Designing a minibinder for acyl carrier protein

The target, acyl carrier protein: MERQEIIEGLVEILKTVRTVDQEKLVNITEETDFIADLGTPSTEMINIAAKTEQKFGIEFDDDDIDDLGSKVKDVVDLIVRTQAKG

The starting 65-residue binder: QSQMSDEEYRRLRRRMKNWFRRNYIYENKDEDDDEDIDEEELEEEFQEAFDNYMKIKEEMKRRKQ

Backbone model:
């Protein structure tokens, strides 16, 4: 998948998260921080991870989760890497 | 039918808890005095979210088969 397509999918997921400021979703970039910029609570980050695996049909490696950052690009990189594994 | 061993579960839980804790600290970095990190509350919130994550993950594995 192209990175922009992945970002659009993540935006769709973020629209389902009540705590996220919906106005900020208009200007999402790879440098956007889920926590610092969007105000996503850490509990919702776990839910977002689950929705991401479900939406993209992938399963994140536990080691990759441990190192995962809080920026959009960090999640996009993980998705691309996981999709490449199969 | 269940595919996850106890070892896999504990490893995933530990990794996700590390990630959750890191995000939790980051989320609260601007609140110097207002909230000490309540470890019992952190553990309770994590466990609830992780239990839900595991339910979704197990459902996904069943659909793959």
């Amino acid at each position: 998948m192209e990175r922009q397509e992945i970002i659009e999918g993540l935006v769709e997921i973020l629209k389902t998260v009540r705590t996220v400021d919906q106005e900020k979703l208009v200007n999402i970039t790879e440098e956007t921080d889920f926590i610092a910029d969007l105000g996503t609570p850490s509990t919702e980050m776990i839910n977002i991870a689950a929705k991401t695996e479900q939406k993209f049909g992938i399963e994140f490696d536990d080691d990759d989760i441990d190192d995962l950052g809080s920026k959009v690009k960090d999640v996009v990189d993980l998705i691309v890497r996981t999709q490449a594994k199969g | 039918q269940s595919q996850m061993s106890d070892e896999e579960y504990r490893r995933l839980r530990r990794r996700m808890k590390n990630w959750f804790r890191r995000n939790y600290i980051y989320e609260n970095k601007d609140e110097d005095d207002d909230e000490d990190i309540d470890e019992e509350e952190l553990e309770e919130e994590f466990q609830e979210a992780f239990d839900n994550y595991m339910k979704i993950k197990e459902e996904m594995k069943r659909r793959k088969q």

The target's site has a hydrophobic centre (Met45, Ile46, Ala49, Ala50, Ile65) and an acidic rim (Asp33, Glu53, Glu59, Asp62, Asp63, Asp66). Two binder helices lie across it. All structures and binding effects here are computed, not measured. Each variant is built on the incumbent, the best design so far. Residues belong to the binder unless marked as the target's.

Is R11P+R15E+A49Q+M60R good or bad for binding? Arg11 and Arg15 form salt bridges with target aspartates, Ala49 touches target Ile46, and Met60 lies against target Glu53 and Gln54. Neither, by prediction, so the starting design stays. Those bridges vanish and Glu15 sits near the like-charged target Asp66, but new polar contacts from Arg60, Lys57 and Trp19 may compensate.

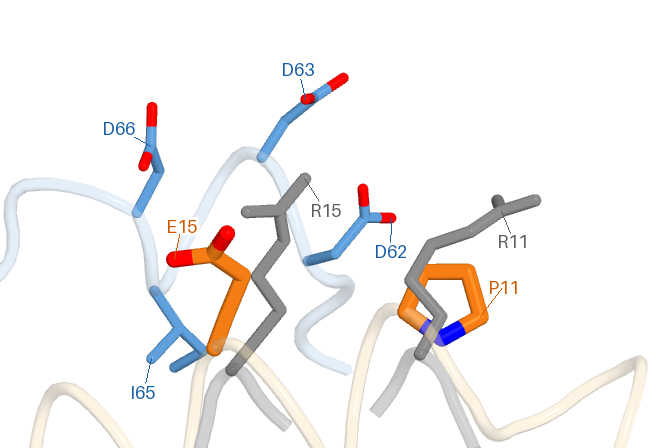
R15E and R11P near target Asp62, Asp63 and Asp66, with old side chains gray, new ones orange and target residues blue. Throughout, dashed lines are the polar contacts of just the one model drawn; the text counts only contacts that most of the models share.

Could R15Y+M16L+W19L cost the binder some grip? On the first helix, Arg15 pairs with target aspartates, Met16 touches target Ile46 and Ile65, and Trp19 spans much of the hydrophobic centre. Yes, the predicted grip loosens greatly. No reliable pose emerges. Leucine may be too small to replace tryptophan, though that mutation is not tested alone.

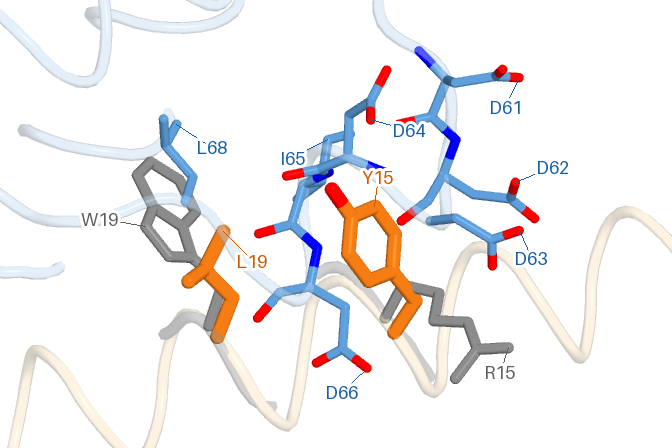
R15Y and W19L, overlaid on the earlier pose, near target Asp62, Ile65 and Leu68.

Is N23L, which replaces a first-helix asparagine touching target Ile35 and Ser42, a stronger or weaker binder? A stronger one, as modelled, and it becomes the incumbent. Leu23 contacts target Ile35, Met45 and Ser70, and probably suits this largely nonpolar patch better than an amide does.

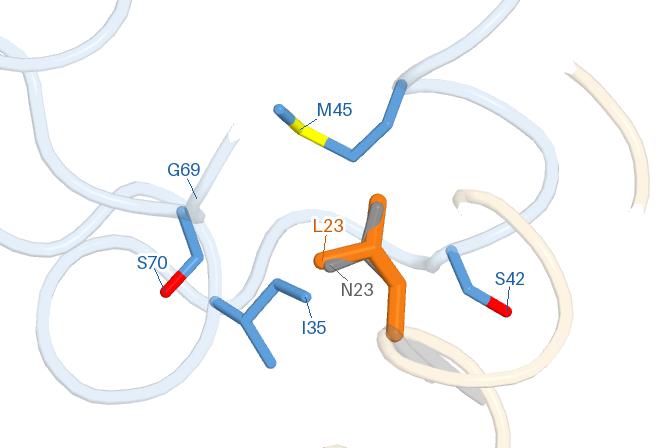
N23L near target Ile35, Ser42 and Met45.

What's the verdict on L12P+R22A+F46Y+I56V? Leu12 touches target Asp62, Arg22 hydrogen-bonds to the target backbone at Asp66 and Leu68, and Phe46 and Ile56 meet the hydrophobic centre. Unfavourable, with weaker predicted binding. The pose shifts and all four positions lose steady contact. Proline may distort the first helix, and alanine cannot supply arginine's hydrogen bonds.

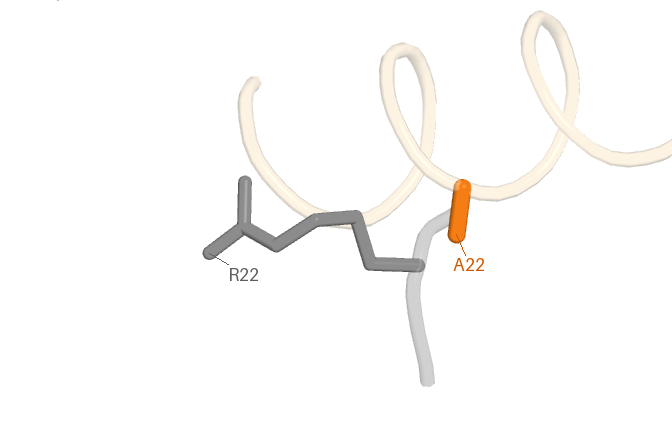
R22A, with the old binder overlaid on the new pose and no target residue close enough to draw.

Is binding diminished in L23S+E45R+Y53V? Leu23 occupies its nonpolar patch, Glu45 touches target Thr43, and Tyr53 meets target Ala50 and Glu53. Yes, it is predicted to be. Ser23 trades packing for a backbone hydrogen bond, Arg45 only grazes the target, and Val53 loses contact with target Glu53. The smaller residues at 23 and 53 plausibly cover too little surface.

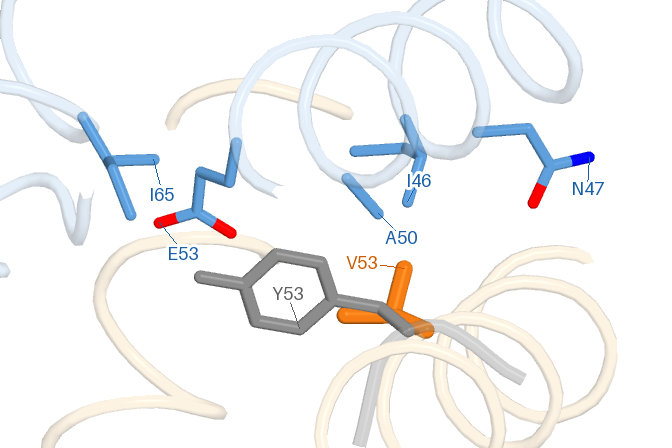
Y53V near target Ile46, Ala50 and Glu53.

Is E45L, on the second helix beside target Thr43, good or bad for binding? Neither in the computation, and it is not kept. Leucine touches the same threonine, suggesting this contact needs no charge.

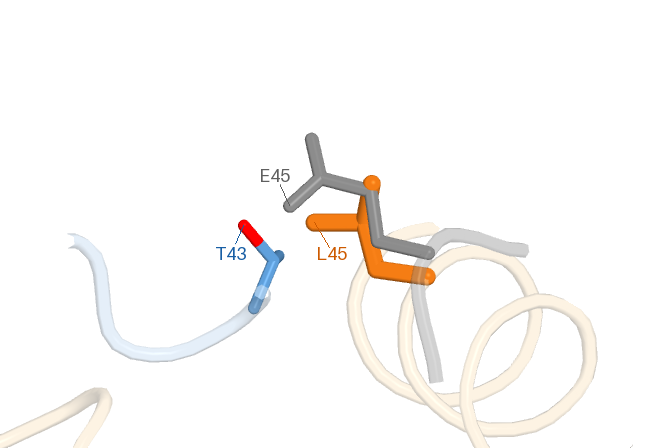
E45L beside target Thr43.

Could Y53F loosen the binder's hold? Tyr53, on the second helix, rests against target Ala50 and hydrogen-bonds to target Glu53. Yes, the predicted loss is large. No dependable pose is found. Only a hydroxyl is removed, so its hydrogen bond seems important in this particular incumbent.

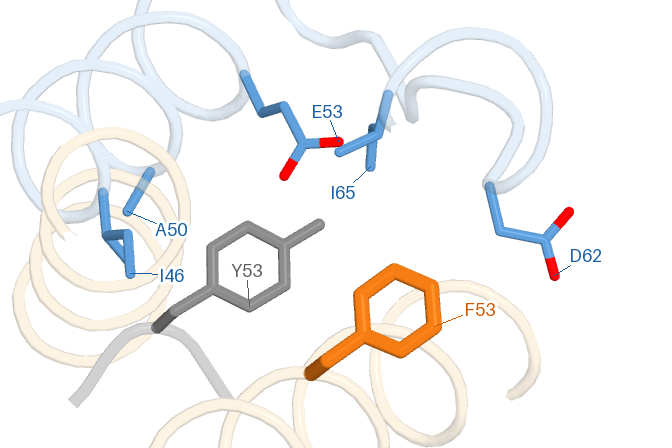
Y53F, overlaid on the earlier pose, near target Ala50 and Glu53.

Does Q1S+R15G+Y26R+K57R make a stronger binder or a weaker one? Gln1 has no steady contact, Arg15 pairs with target Asp63 and Asp66, Tyr26 hydrogen-bonds to target Asp33, and Lys57 pairs with target Glu59. A stronger one by prediction, and all four mutations carry forward. Arg26 forms a salt bridge with target Asp33 and a hydrogen bond with target Ser70. Arg57 pairs with target Glu53 and reaches the backbone of target Phe60. Arginine can serve several acceptors at once, which may outweigh the bridges lost with Arg15.

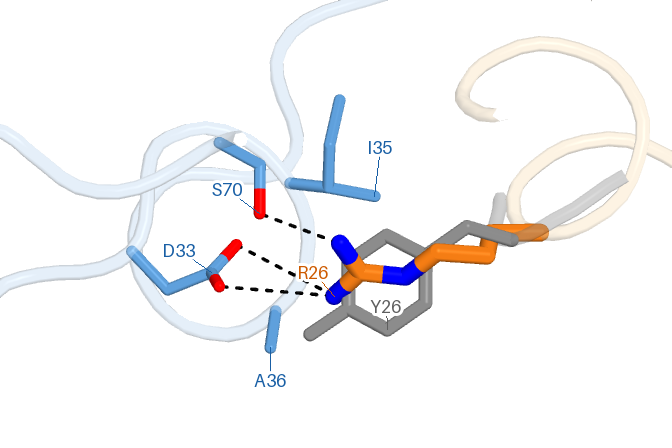
Y26R near target Asp33, Ile35 and Ser70.

What's the verdict on F20N+R26M+A49I+M60Y? Phe20 covers target Ser42, Thr43 and Ile46, Arg26 pairs with target Asp33, Ala49 touches target Ile46, and Met60 meets target Glu53, Gln54 and Gly57. Unfavourable: modelled binding weakens. Ile49 gains contacts, but Asn20 offers less nonpolar surface, Met26 has no salt bridge, and Tyr60 touches only target Gly57. Any of these losses could contribute.

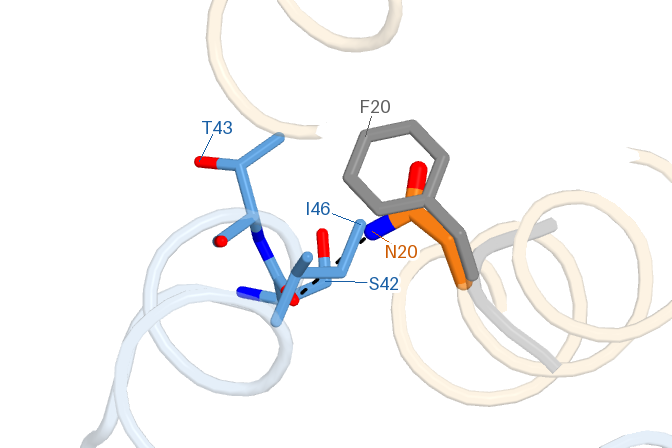
F20N near target Ser42, Thr43 and Ile46.

Does L23T+A49N+R57W diminish binding? Leu23 reaches target Met45, Ala49 sits on target Ile46, and Arg57 bonds to target Glu53 and Phe60. Yes, severely, according to the prediction. Each of those contacts disappears, with Asn49 meeting target Thr43 instead and Trp57 merely brushing target Glu59. Losing packing and charge pairing together probably explains the drop.

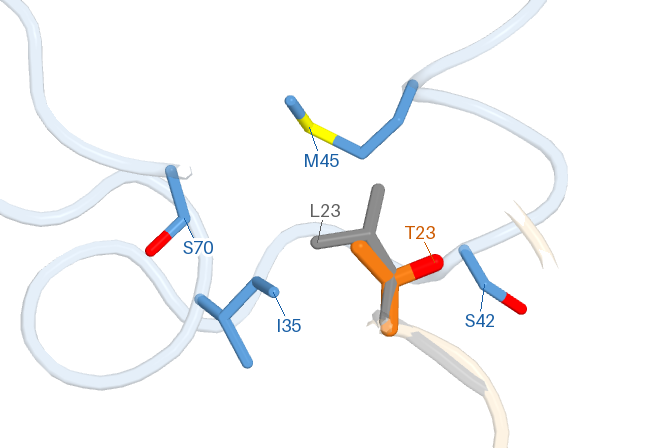
L23T near target Ile35, Ser42 and Met45.

Is E45L good or bad in the present incumbent, where Glu45 only skims target Thr43? Again neither, as computed, and the incumbent stands. Leucine settles against the threonine, apparently to little effect.

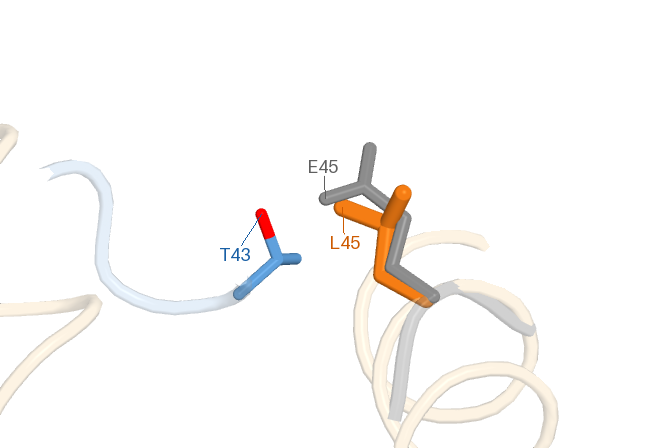
E45L next to target Thr43.

Could R63Y cost some grip by replacing a second-helix arginine in faint contact with target Gln54? No, the expected grip stays as before, and so does the incumbent. Tyr63 makes no lasting contact, which suggests the position is peripheral.

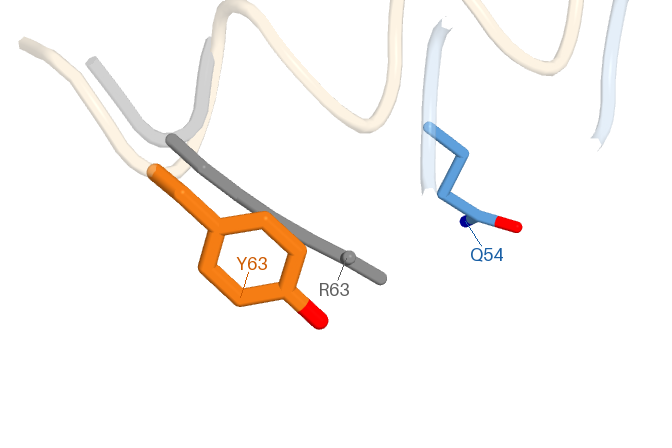
R63Y near target Gln54.

Which better describes M16I+R26L+E27F, stronger or weaker? Met16 touches target Ile46 and Ile65, Arg26 pairs with target Asp33, and Glu27 hydrogen-bonds to target Ser42. Neither; predicted binding is about equal, and the variant is set aside. Ile16 keeps the same partners, while Leu26 and Phe27 both lean on target Ile35. This packing, with new backbone hydrogen bonds to target Ser42, may offset the lost polar contacts.

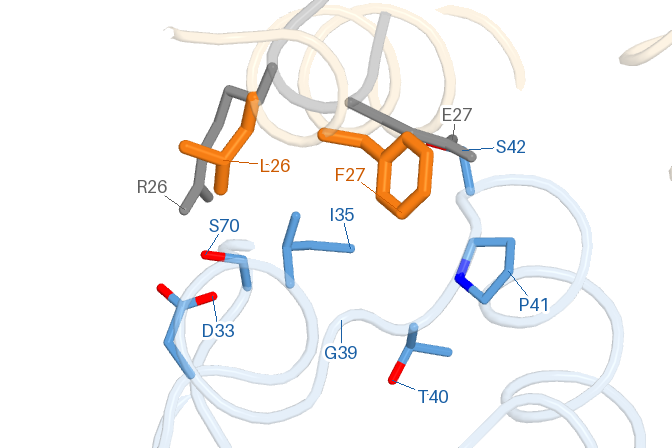
E27F and R26L near target Asp33, Ile35, Pro41 and Ser42.

What's the verdict on L23D, which replaces the leucine against target Ile35, Ser42 and Met45? Unfavourable, with weaker computed binding. Asp23 no longer reaches the methionine, and a negative charge is probably costly on a nonpolar patch of an acidic protein.

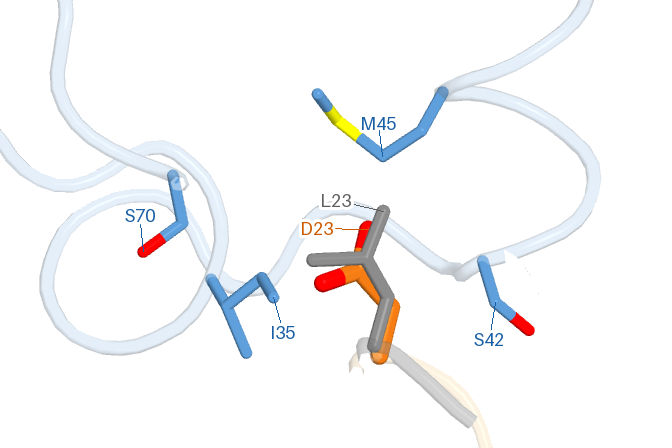
L23D near target Ile35, Ser42 and Met45.

Is binding diminished in R22N+N52Q+R57N? Both arginines hydrogen-bond to the target backbone, Arg57 also pairs with target Glu53, and Asn52 grazes target Asn47. Yes, the model has it diminished. Gln52 makes fuller contact and Asn57 hydrogen-bonds to target Glu53, but the backbone bonds and salt bridge go. Asparagine likely lacks the necessary reach and charge.

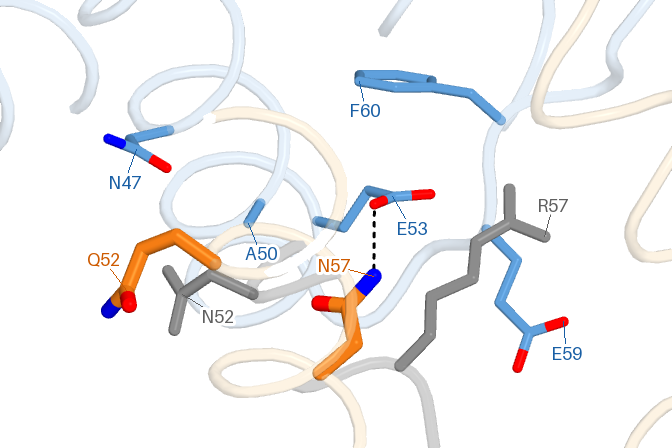
R57N and N52Q near target Asn47, Glu53 and Phe60.

Is L23I+R26E+F50S good or bad for binding? Leu23 fills its patch, Arg26 pairs with target Asp33, and Phe50 lightly touches target Ile46. Bad, by prediction. Ile23 and Ser50 keep their predecessors' partners, whereas Glu26 puts a negative charge beside target Asp33. Repulsion is a plausible cause, though it is not isolated.

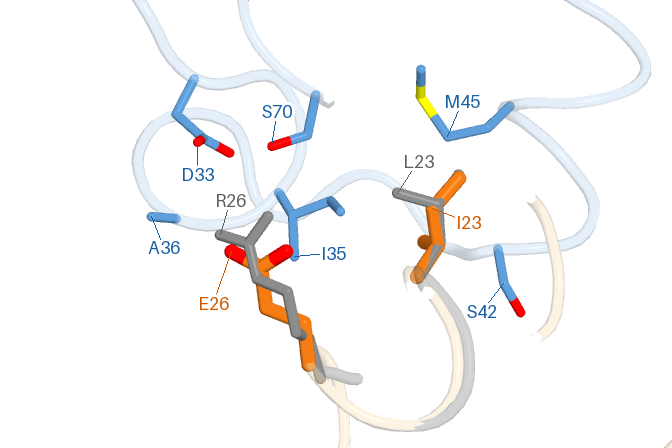
L23I and R26E near target Asp33, Ile35 and Met45.

Could Y53F+M60N+K64R cost the binder some grip? Tyr53 hydrogen-bonds to target Glu53, Met60 lies against target Glu53, Gln54 and Gly57, and Lys64 has no steady partner. No, the predicted grip tightens, making this the incumbent. Phe53 contacts target Ile46, Ala49, Ala50 and Glu53, Asn60 hydrogen-bonds to target Gln54, and Arg64 pairs with target Glu59. Since Y53F alone fares badly in an earlier incumbent, context seems to matter: these polar contacts, or Arg57's bridge to target Glu53, may make the hydroxyl dispensable.

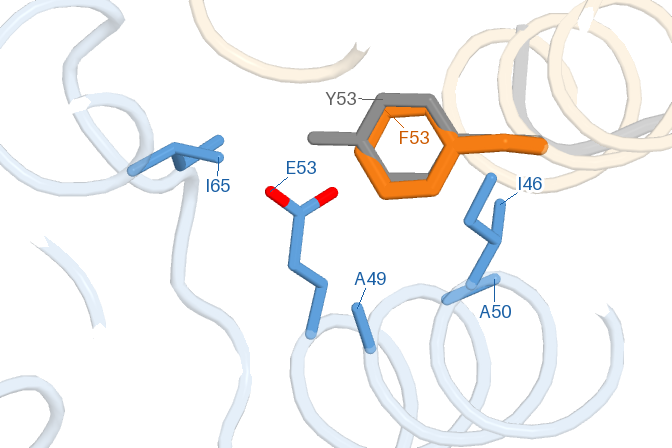
Y53F near target Ile46, Ala49, Ala50 and Glu53.

This variant is the best overall, predicted to bind far better than the start. It carries Q1S+R15G+N23L+Y26R+Y53F+K57R+M60N+K64R: SSQMSDEEYRRLRRGMKNWFRRLYIRENKDEDDDEDIDEEELEEEFQEAFDNFMKIREENKRRRQ

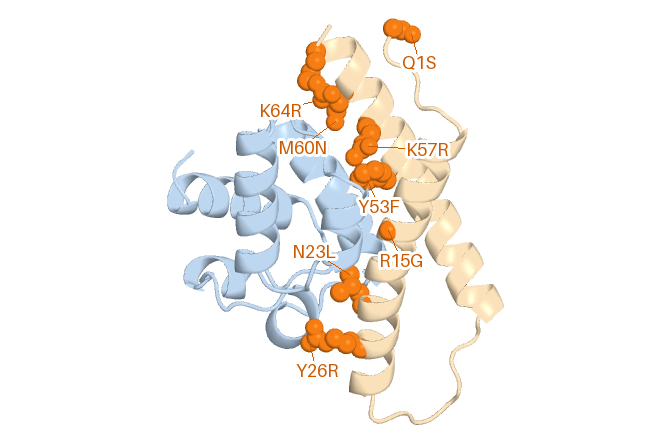
The final complex, with the target pale blue, the binder pale orange and side chains that differ from the start as orange spheres.

What does this target want from a binder? The predictions favour nonpolar cover for its centre, supplied by Met16 and the rings of Trp19, Phe20, Phe46 and residue 53. Leucine at 23, against target Ile35 and Met45, is the one gain traced to a single mutation. Around the rim they favour long, positive side chains: Arg26, Arg57 and Arg64 facing target Asp33, Glu53 and Glu59, and Arg22 reaching the target backbone. Positions 45 and 63 appear tolerant.

The predictions disfavour small polar residues at 23 and, on the evidence of combined mutations, an acid at 26, loss of the rings at 19, 20 or 53, and shorter side chains at 22 or 57. They favour phenylalanine over tyrosine at 53 only alongside other polar contacts from the second helix.